# Design review of an antibody Fv against YmgB/AriR

The target was the biofilm development protein YmgB/AriR from Cyanophyceae.

Target sequence: MRTSPNQSNLTISQIVERIVSSGKLARREHLMLTSAILSDDKISEEERYQINRVFDYLQTGRLKFVD

Starting Fv, with each chain numbered sequentially: VH: QVQLVQSGAEVKKPGASVKVSCKASGYTFTDSYINWVRQAPRQGLEWMGMIDPEDGWTRYAQKFKDRVTMTRDTSTSTVYMELSSLRSEDTAVYYCARRPPEYFYNPLDYWGQGTLVTVSS VL: DIVMTQTPLSLSVTPGQPASISCRSSESLVEDLGLTMLYWYLHKPGQPPQLLIYLVSNRASGVPDRFSGSGSGTDFTLKISRVEAEDVGVYYCMQFSEGNITFGGGTKVEIK

A model of the two together, with the target as the first chain:
């Protein structure tokens, strides 16, 4: 039986890749990424980079909320 | 150390185009946006747009979107801003400036030296 | 379009005295996580603009502690506790929202 956080379907990198490639973001995904970045010492530098990409793209209008 | 070096001053006639270059060094060129900001004589700072050097994505201020084109050459770490259909009111100093895409640090933190473009008959 | 309005348009300050510059936005600047994308720049004669303050109140590297920023919502202030000769120039506030950057009209600071 798998008990890893990765059993929630997607890693941060996978979620970000889907968001960036689609140009669309759900508000629950935004909340999840916001919670992850606020937990600063629990994410890798690569994960921080990926979350910052999503926030930057949202700020610049490259992404839209779907809901 | 981060440095942005721009091409030299230009004198143009109305109706012509100008292309200003901005060569970046001291950081990974594709990791930060390059923005263009101008200042006409006795005027304030005016944002023109930005380019993501990673993939060439651009966003232009509404005032300029029909006349401005920004491009980059990753092999030379250089961004170009071209302004067409020049008018006398386009006489200004044109600056490039770097913006890191970090949520908690994202200002225009390093600026080029500026390029004077003069548009006169 | 967010409009940034600065007051005063100019200041003439006796060396060693305080200065205060106001910046008002036409809309609230509060963003995600409660961050406000509001910045202050100094444009000294003969130099490109330089960053002073980022995200309302954070001093950029190398900026003296006599500079401070504050504010929220639509009202922001840059204060210089003791103006020095090297502080001469035009001060601009800047906002970044929804993919667009807007500068205030500038406040010229001179020494009398």
């Amino acid at each position: 039986m798998r008990t890893s956080p990765n059993q929630s379907n997607l890693t941060i990198s996978q979620i970000v890749e889907r968001i960036v490639s689609s140009g669309k973001l759900a508000r629950r995904e935004h909340l999840m990424l916001t919670s992850a970045i606020l937990s600063d010492d629990k994410i890798s530098e690569e994960e921080r980079y990926q979350i910052n990409r999503v926030f930057d793209y949202l700020q610049t209008g490259r992404l839209k909320f779907v809901d | 150390q981060v440095q942005l070096v721009q091409s030299g001053a230009e004198v143009k006639k109305p109706g012509a185009s100008v292309k200003v270059s901005c060569k970046a060094s001291g950081y990974t060129f594709t990791d930060s946006y390059i923005n263009w900001v101008r200042q006409a004589p006795r005027q304030g700072l005016e944002w023109m747009g930005m380019i993501d050097p990673e993939d060439g994505w651009t966003r232009y201020a509404q005032k300029f979107k029909d006349r401005v084109t920004m491009t980059r050459d990753t092999s030379t770490s250089t961004v170009y801003m071209e302004l067409s259909s020049l008018r006398s009111e386009d006489t200004a100093v044109y600056y490039c400036a770097r913006r890191p895409p970090e949520y908690f640090y994202n200002p225009l933190d390093y600026w080029g030296q500026g390029t004077l473009v003069t548009v006169s008959s | 379009d967010i409009v940034m309005t600065q007051t005063p348009l100019s200041l003439s300050v006796t060396p060693g005295q305080p200065a205060s510059i106001s910046c008002r936005s036409s809309e609230s600047l509060v963003e995600d996580l409660g961050l406000t994308m509001l910045y202050w720049y100094l444009h000294k004669p003969g130099q490109p603009p330089q960053l002073l303050i980022y995200l309302v109140s954070n001093r950029a590297s190398g900026v003296p502690d006599r500079f401070s920023g504050s504010g929220s919502g639509t009202d922001f202030t840059l204060k210089i506790s003791r103006v020095e000769a090297e502080d001469v120039g035009v001060y601009y506030c800047m906002q970044f929202s929804e993919g667009n950057i807007t500068f205030g009209g500038g406040t010229k600071v001179e020494i009398k």

All structures and binding outcomes described here were computed, and none was measured.

## Variant 1

Heavy F104G was paired with light G99R. Heavy Phe104, in CDR-H3, had grazed target Ile37, while light Gly99, in CDR-L3, had shared a backbone-to-backbone hydrogen bond with target Gln59. Predicted binding was reduced, and the starting design remained the baseline. No reliable pose emerged, so contacts could not explain the loss.

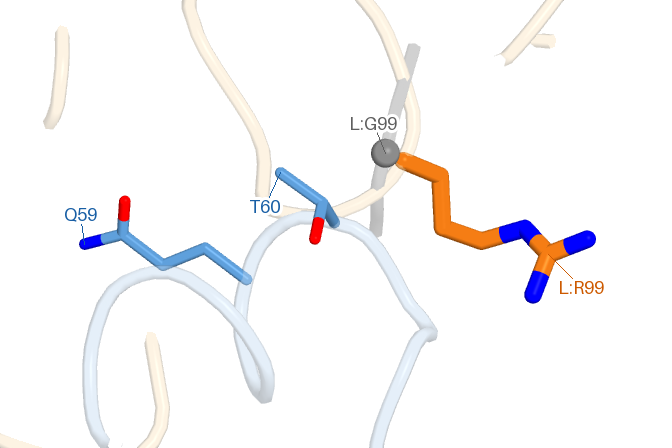
Light G99R near target Gln59 and Thr60, overlaid on the baseline pose, with the old side chain gray, the new one orange and target residues blue. These views use one predicted model apiece and draw its polar contacts as dashes; the text counts only contacts that most of the models share.

## Variant 2

Heavy M50L and F104I replaced a CDR-H2 methionine resting against target Thr60 and the phenylalanine beside target Ile37. The pair was predicted to destabilize the complex and was dropped. The variant could not be placed confidently. Both swaps kept hydrophobic character, so shape may have mattered.

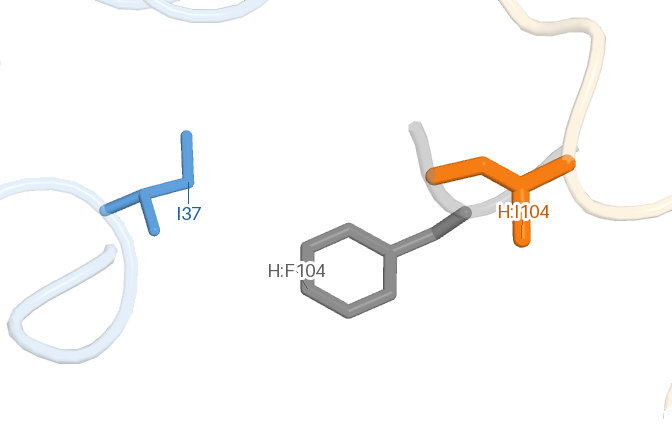
Heavy F104I near target Ile37, overlaid on the baseline pose.

## Variant 3

Heavy P101S changed a CDR-H3 proline lying against target Asp56, and light E31N changed a CDR-L1 glutamate with no steady partner. Predicted binding improved, making this the baseline.

Light Asn31 hydrogen-bonded to target Gln59, while heavy Ser101 only brushed Asp56. Heavy Phe104 settled against target Phe55, Asp56 and Gln59 as heavy Tyr103 left Phe55. Removing the rigid proline may have let the loop reseat, though the new amide bond could equally have helped.

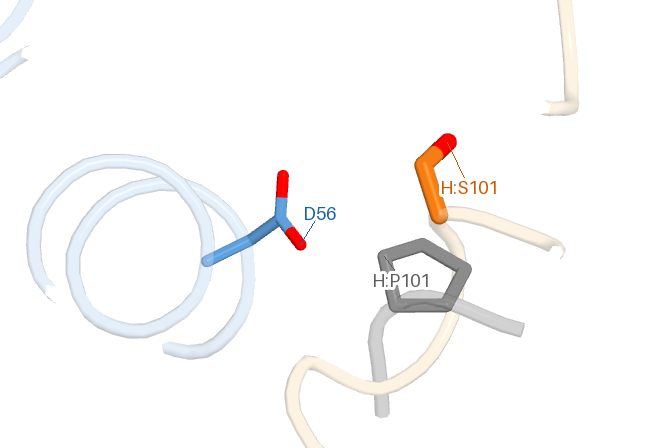
Heavy P101S beside target Asp56.

## Variant 4

Heavy Y103P and F104Y came with light S97R. Heavy Tyr103 had skimmed target Asn52, heavy Phe104 had covered target Phe55, Asp56 and Gln59, and light Ser97 had just reached Gln59. The combination was predicted to stabilize the complex, and all three swaps were carried forward.

Heavy Tyr104 kept the ring's packing and added a backbone hydrogen bond with target Asn52, which heavy Glu102 now also contacted. Light Arg97 made a backbone hydrogen bond with target Gln59. Extra polar contacts around preserved packing plausibly explained the gain.

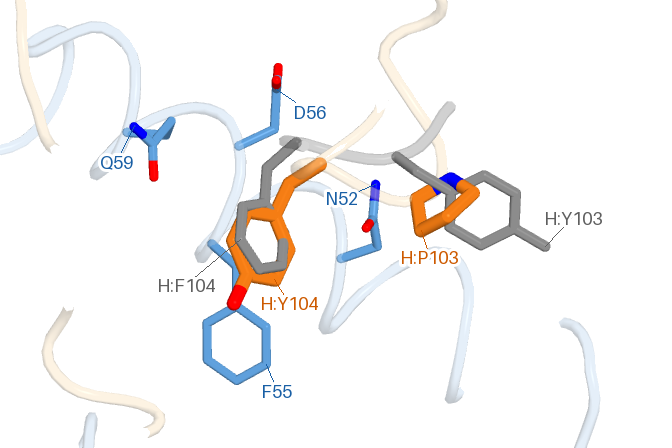
Heavy F104Y and Y103P with target Asn52, Phe55, Asp56 and Gln59.

## Variant 5

The swaps were heavy W57F and S101R. In the baseline, heavy Trp57 of CDR-H2 lay against target Thr60 and Arg62, and heavy Ser101 had a backbone hydrogen bond with target Asn52. Predicted binding fell sharply, and neither swap was kept. With no dependable pose, lost ring surface and crowding by arginine were only possible explanations.

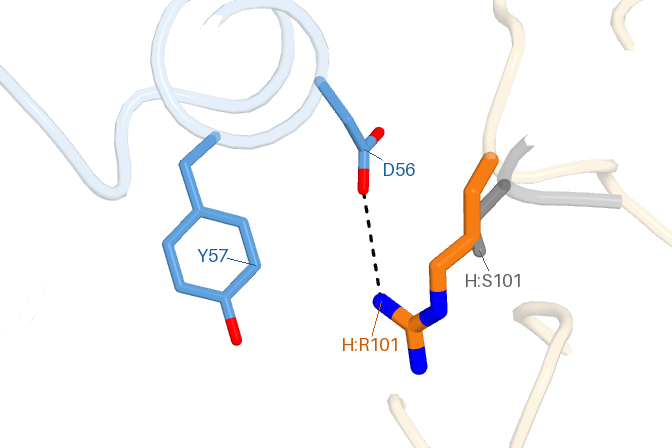
Heavy S101R near target Asp56 and Tyr57.

## Variant 6

Heavy W57T removed the ring lying on target Thr60 and Arg62. Light F96E replaced a CDR-L3 residue that held target Gln59 through packing and a backbone hydrogen bond. Together they were predicted to destabilize the complex greatly, so the baseline stood. No trustworthy pose resulted, perhaps because two aromatic surfaces were lost at once.

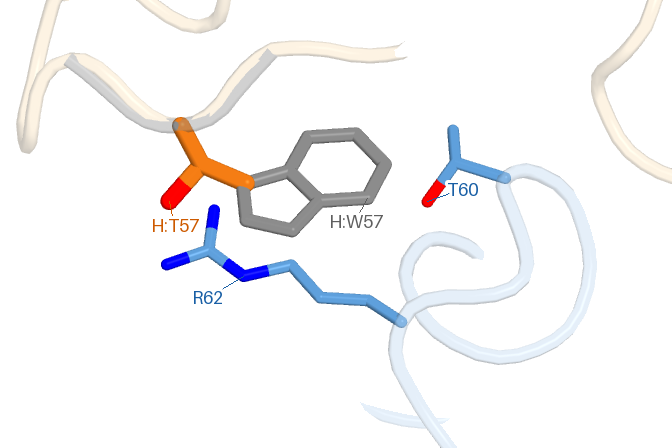
Heavy W57T with target Thr60 and Arg62, overlaid on the baseline pose.

## Variant 7

Heavy D52T and P103M altered a CDR-H2 aspartate salt-bridged to target Arg62 and a proline grazing target Asn52. Predicted binding was reduced, and both were discarded.

Heavy Thr52 scarcely reached Arg62, and heavy Met103 remained marginal. Heavy Glu102 traded packing on target Asn52 for a backbone hydrogen bond, and light Leu33 left target Thr34. The likeliest cost was the salt bridge, which neutral threonine could not supply.

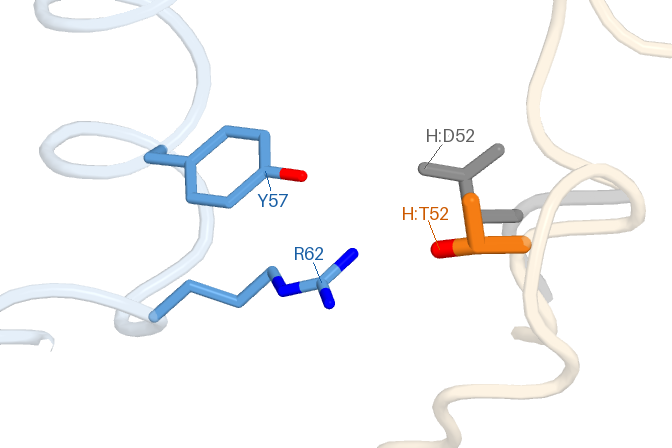
Heavy D52T beside target Tyr57 and Arg62.

## Variant 8

Heavy Y104N was combined with light L33Y. Heavy Tyr104 had engaged target Asn52, Phe55, Asp56 and Gln59, and light Leu33, in CDR-L1, had leaned on target Thr34 and Phe55. A large reduction in predicted binding left the baseline in place.

Heavy Asn104 still touched Asp56 and Gln59, but bonded to the Phe55 backbone instead of packing there. Heavy positions 101 and 104 both lost their Asn52 bonds. Light Tyr33 met target His30 and Phe55. Removing one ring, adding the other, or both may have spoiled the fit around Phe55.

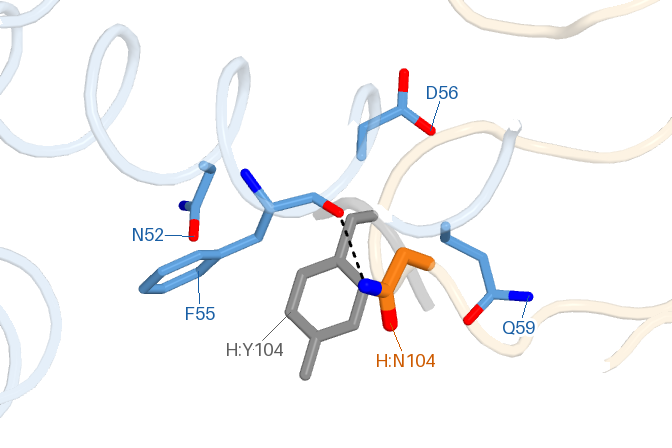
Heavy Y104N with target Asn52, Phe55, Asp56 and Gln59.

## Variant 9

Heavy S101M and Y104A replaced both residues hydrogen-bonded to target Asn52, including the ring spanning target Phe55, Asp56 and Gln59. The complex was predicted to be much less stable, and the variant was set aside. Its pose was uncertain, but alanine probably could not fill the space tyrosine left.

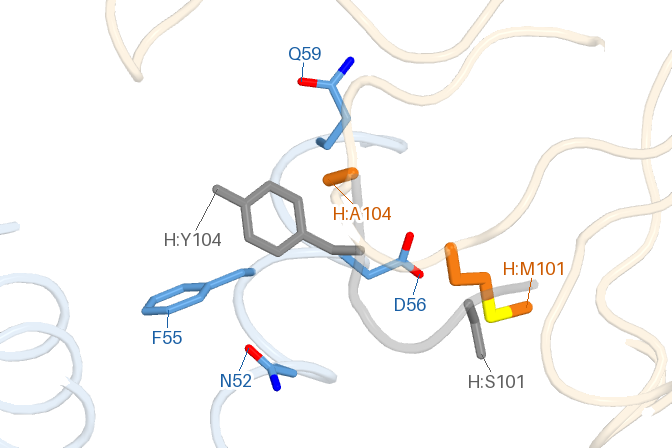
Heavy Y104A and S101M near target Asn52, Phe55, Asp56 and Gln59.

## Variant 10

Heavy W57E and S101H accompanied light F96N. The old residues had contacted target Thr60 and Arg62, target Asn52, and target Gln59, respectively. Predicted binding was greatly reduced, and nothing was retained.

The pose shifted. Heavy Glu57 kept only Arg62, heavy His101 made glancing contacts, and light Asn96 had no steady partner. Heavy Tyr104 lost its hold on target Asn52 and Phe55. New contacts, including heavy Asp31 with target Tyr49 and heavy Asp52 with target Tyr57, apparently did not compensate.

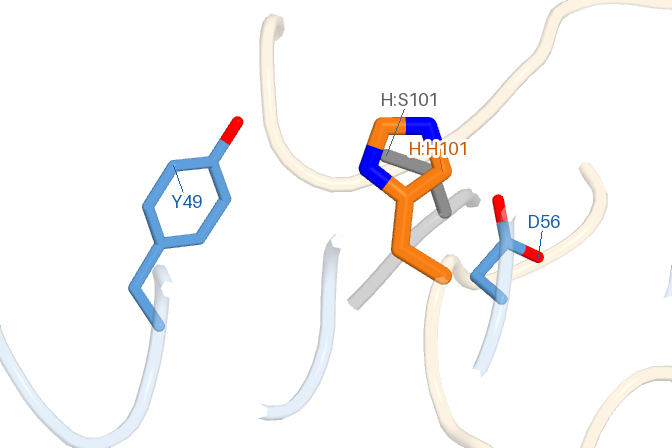
Heavy S101H near target Tyr49 and Asp56.

## Variant 11

Heavy R99N and E102L both fell in CDR-H3, where Arg99 had formed a salt bridge with target Asp56 and Glu102 had rested on target Tyr49 and Asn52. The swaps were predicted to destabilize the complex severely and were dropped.

Heavy Asn99 had no steady contact, and heavy Leu102 kept only Asn52. Both backbone bonds with Asn52 disappeared, although heavy Tyr104 gained one with target Gln59. Depriving Asp56 of its positive partner probably contributed.

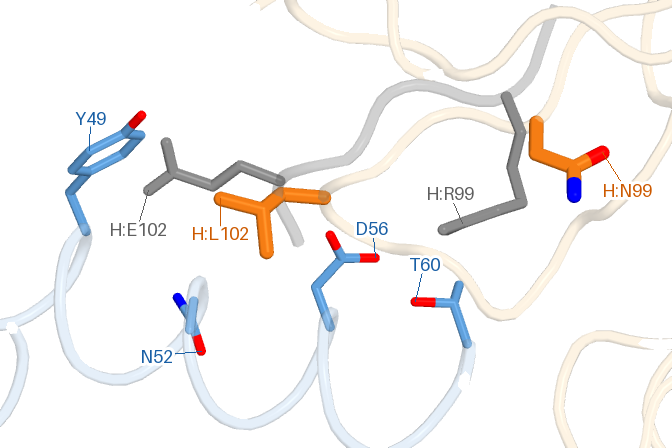
Heavy E102L and R99N with target Tyr49, Asn52, Asp56 and Thr60.

## Variant 12

Heavy W57Y changed the ring on target Thr60 and Arg62, and heavy Y104S the ring on target Phe55, Asp56 and Gln59. Predicted binding dropped steeply, so the baseline held.

Heavy Tyr57 retained only Arg62, while heavy Ser104 lost Phe55 and the bond with target Asn52. Heavy Arg59 also lost its hydrogen bond to the Thr60 backbone. The smaller side chains seemed unable to cover the same surface.

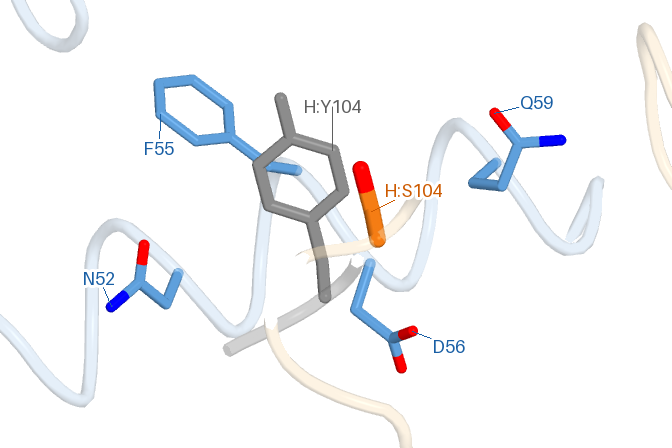
Heavy Y104S with target Asn52, Phe55, Asp56 and Gln59.

## Variant 13

Heavy Y33I was tried with heavy R59Q. Heavy Tyr33, in CDR-H1, had hydrogen-bonded to target Asp56 and packed against it and Thr60, whose backbone bonded to heavy Arg59. Predicted binding was much reduced, and neither swap survived.

Heavy Ile33 made no steady contact, and heavy Gln59 merely brushed target Thr60. Other contacts held, suggesting a local loss: isoleucine lacked tyrosine's reach and hydroxyl, and glutamine was shorter than arginine.

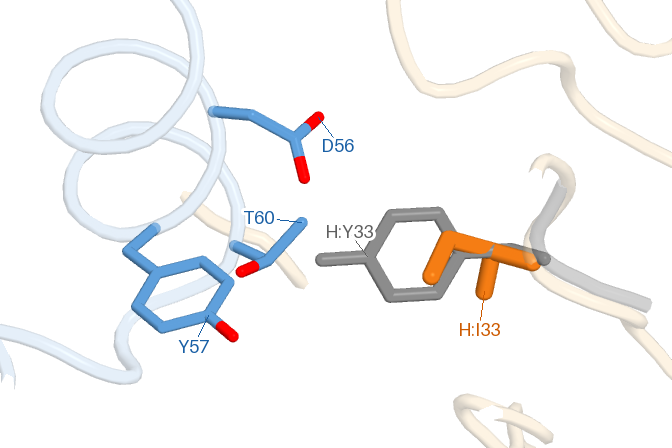
Heavy Y33I near target Asp56, Tyr57 and Thr60.

## Variant 14

Heavy Y33K, W57L and S101Y replaced residues that together had engaged target Asn52, Asp56, Thr60 and Arg62. The trio was predicted to destabilize the complex strongly and was discarded. No credible pose was available to show why, though all three positions had also been changed in earlier large losses.

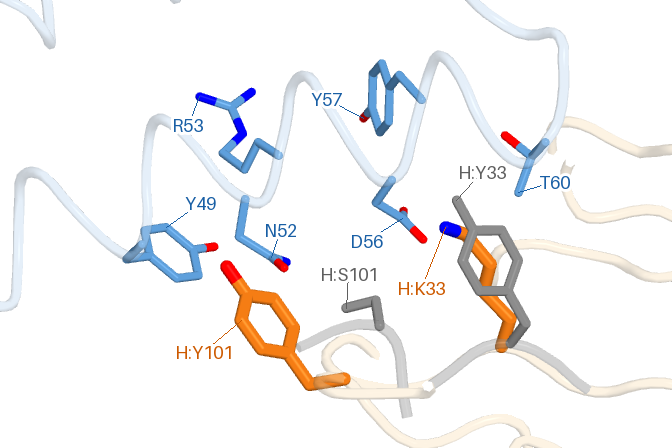
Heavy Y33K and S101Y near target Asn52, Asp56, Tyr57 and Thr60, overlaid on the baseline pose.

## Variant 15

Heavy D52F, S101K and Y104L changed a salt-bridge partner of target Arg62, a hydrogen-bond partner of target Asn52, and the ring over target Phe55, Asp56 and Gln59. Predicted binding fell far below the baseline, which was kept.

Heavy Phe52 only grazed target Tyr57 and Arg62, heavy Lys101 lay against Asp56, and heavy Leu104 kept just Phe55 and Asp56. Light Phe96 lost its bond with Gln59. A looser hold on both Arg62 and Gln59 was a likely cause.

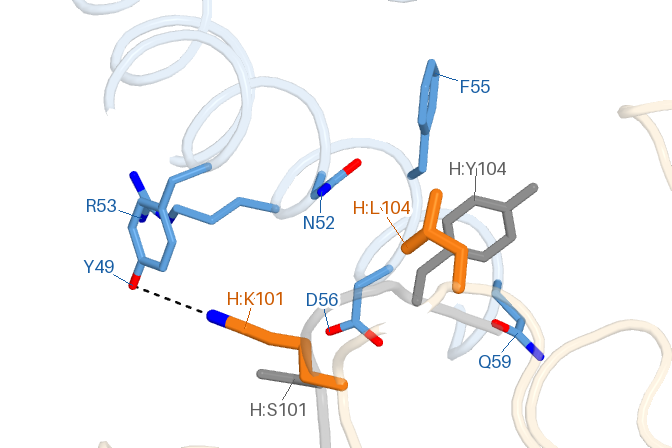
Heavy Y104L and S101K near target Asn52, Phe55, Asp56 and Gln59.

## Variant 16

Heavy P103Y restored the original tyrosine where proline had skimmed target Asn52, and light L33N replaced the leucine on target Thr34 and Phe55. Predicted binding improved, and the variant became the baseline.

Heavy Tyr103 packed against Asn52, although heavy Ser101, Glu102 and Tyr104 lost interactions there. Light Asn33 kept Phe55 and hydrogen-bonded to target His30, while light Asp32 reached target Phe65. A compact amide may have suited this partly polar patch, but neither swap was tested alone.

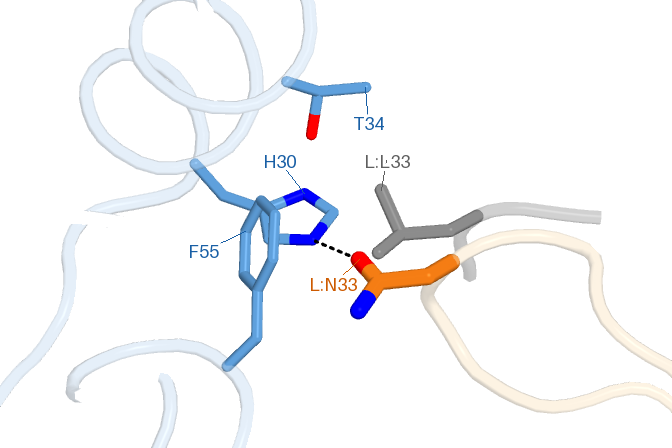
Light L33N with target His30, Thr34 and Phe55.

## Variant 17

Light N33W and G99Q replaced the asparagine contacting target His30 and Phe55 and the glycine bonded to the target Gln59 backbone. They were predicted to destabilize the complex substantially and were not kept.

Light Trp33 hydrogen-bonded to target His30 and Thr34 and also packed against Phe55 and Leu58. Light Gln99 kept the backbone bond and touched target Gly61. However, light Asn31 and Met37 lost target Gln59, and light Asp32 moved from target Phe65 to His30. The added bulk may have displaced more useful contacts.

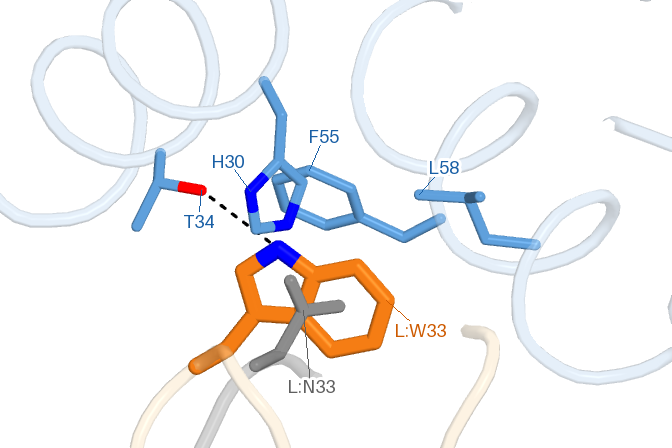
Light N33W with target His30, Thr34, Phe55 and Leu58.

## Variant 18

Light D32F, M37L and R97G were combined. Light Asp32 had touched target Phe65, while light Met37 had packed against target Gln59 and light Arg97 had hydrogen-bonded to it. Predicted binding was essentially unchanged, and the baseline stayed.

Light Phe32 spread across target Phe55, Leu58, Gln59 and Phe65, and light Leu37 preserved its packing. Light Gly97 lost the Gln59 bond, and heavy Arg59 lost its bond to target Thr60. Gains and losses may have cancelled.

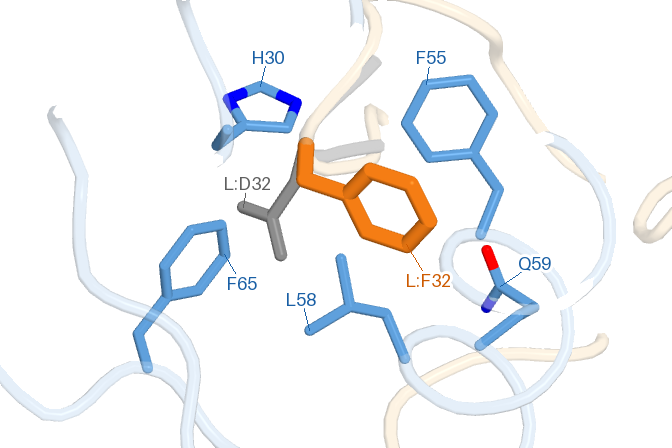
Light D32F with target His30, Phe55, Leu58, Gln59 and Phe65.

## The final design and what the target wants

Variant 16 was the best overall, carrying heavy P101S and F104Y with light E31N, L33N and S97R. Its predicted binding was greatly improved over the start, with moderate confidence in the modelled interface.

Final sequence: VH: QVQLVQSGAEVKKPGASVKVSCKASGYTFTDSYINWVRQAPRQGLEWMGMIDPEDGWTRYAQKFKDRVTMTRDTSTSTVYMELSSLRSEDTAVYYCARRPSEYYYNPLDYWGQGTLVTVSS VL: DIVMTQTPLSLSVTPGQPASISCRSSESLVNDNGLTMLYWYLHKPGQPPQLLIYLVSNRASGVPDRFSGSGSGTDFTLKISRVEAEDVGVYYCMQFREGNITFGGGTKVEIK

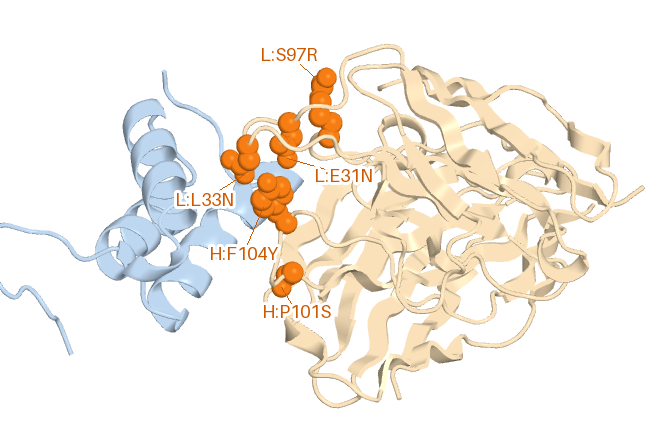
The final complex, with the target pale blue, the binder pale orange and side chains differing from the start as orange spheres.

Because swaps always came in groups, preferences at single positions remained inferences. The predictions favored charge pairing supported by aromatic rings: heavy Arg99 and Tyr33 at target Asp56, heavy Asp52 and Asp55 at target Arg62, and heavy Trp57 across target Thr60 and Arg62. Heavy Met50 and Arg59 also held Thr60. In CDR-H3, they favored a small serine at 101 and an aromatic at 104 over target Phe55, Asp56 and Gln59, while 103 accepted proline or tyrosine.

On the light chain, they favored compact amides at 31 and 33, facing target Gln59 and His30, and backbone hydrogen bonds between CDR-L3 and Gln59. Light positions 32, 37 and 97 appeared more tolerant.

The predictions argued against breaking the salt bridges, replacing heavy Trp57 even with another aromatic, or removing the rings at heavy 33, heavy 104 and light 96. They also disfavored large side chains at heavy 101 and light 99, and bulky aromatics at light 33, even when these made new contacts.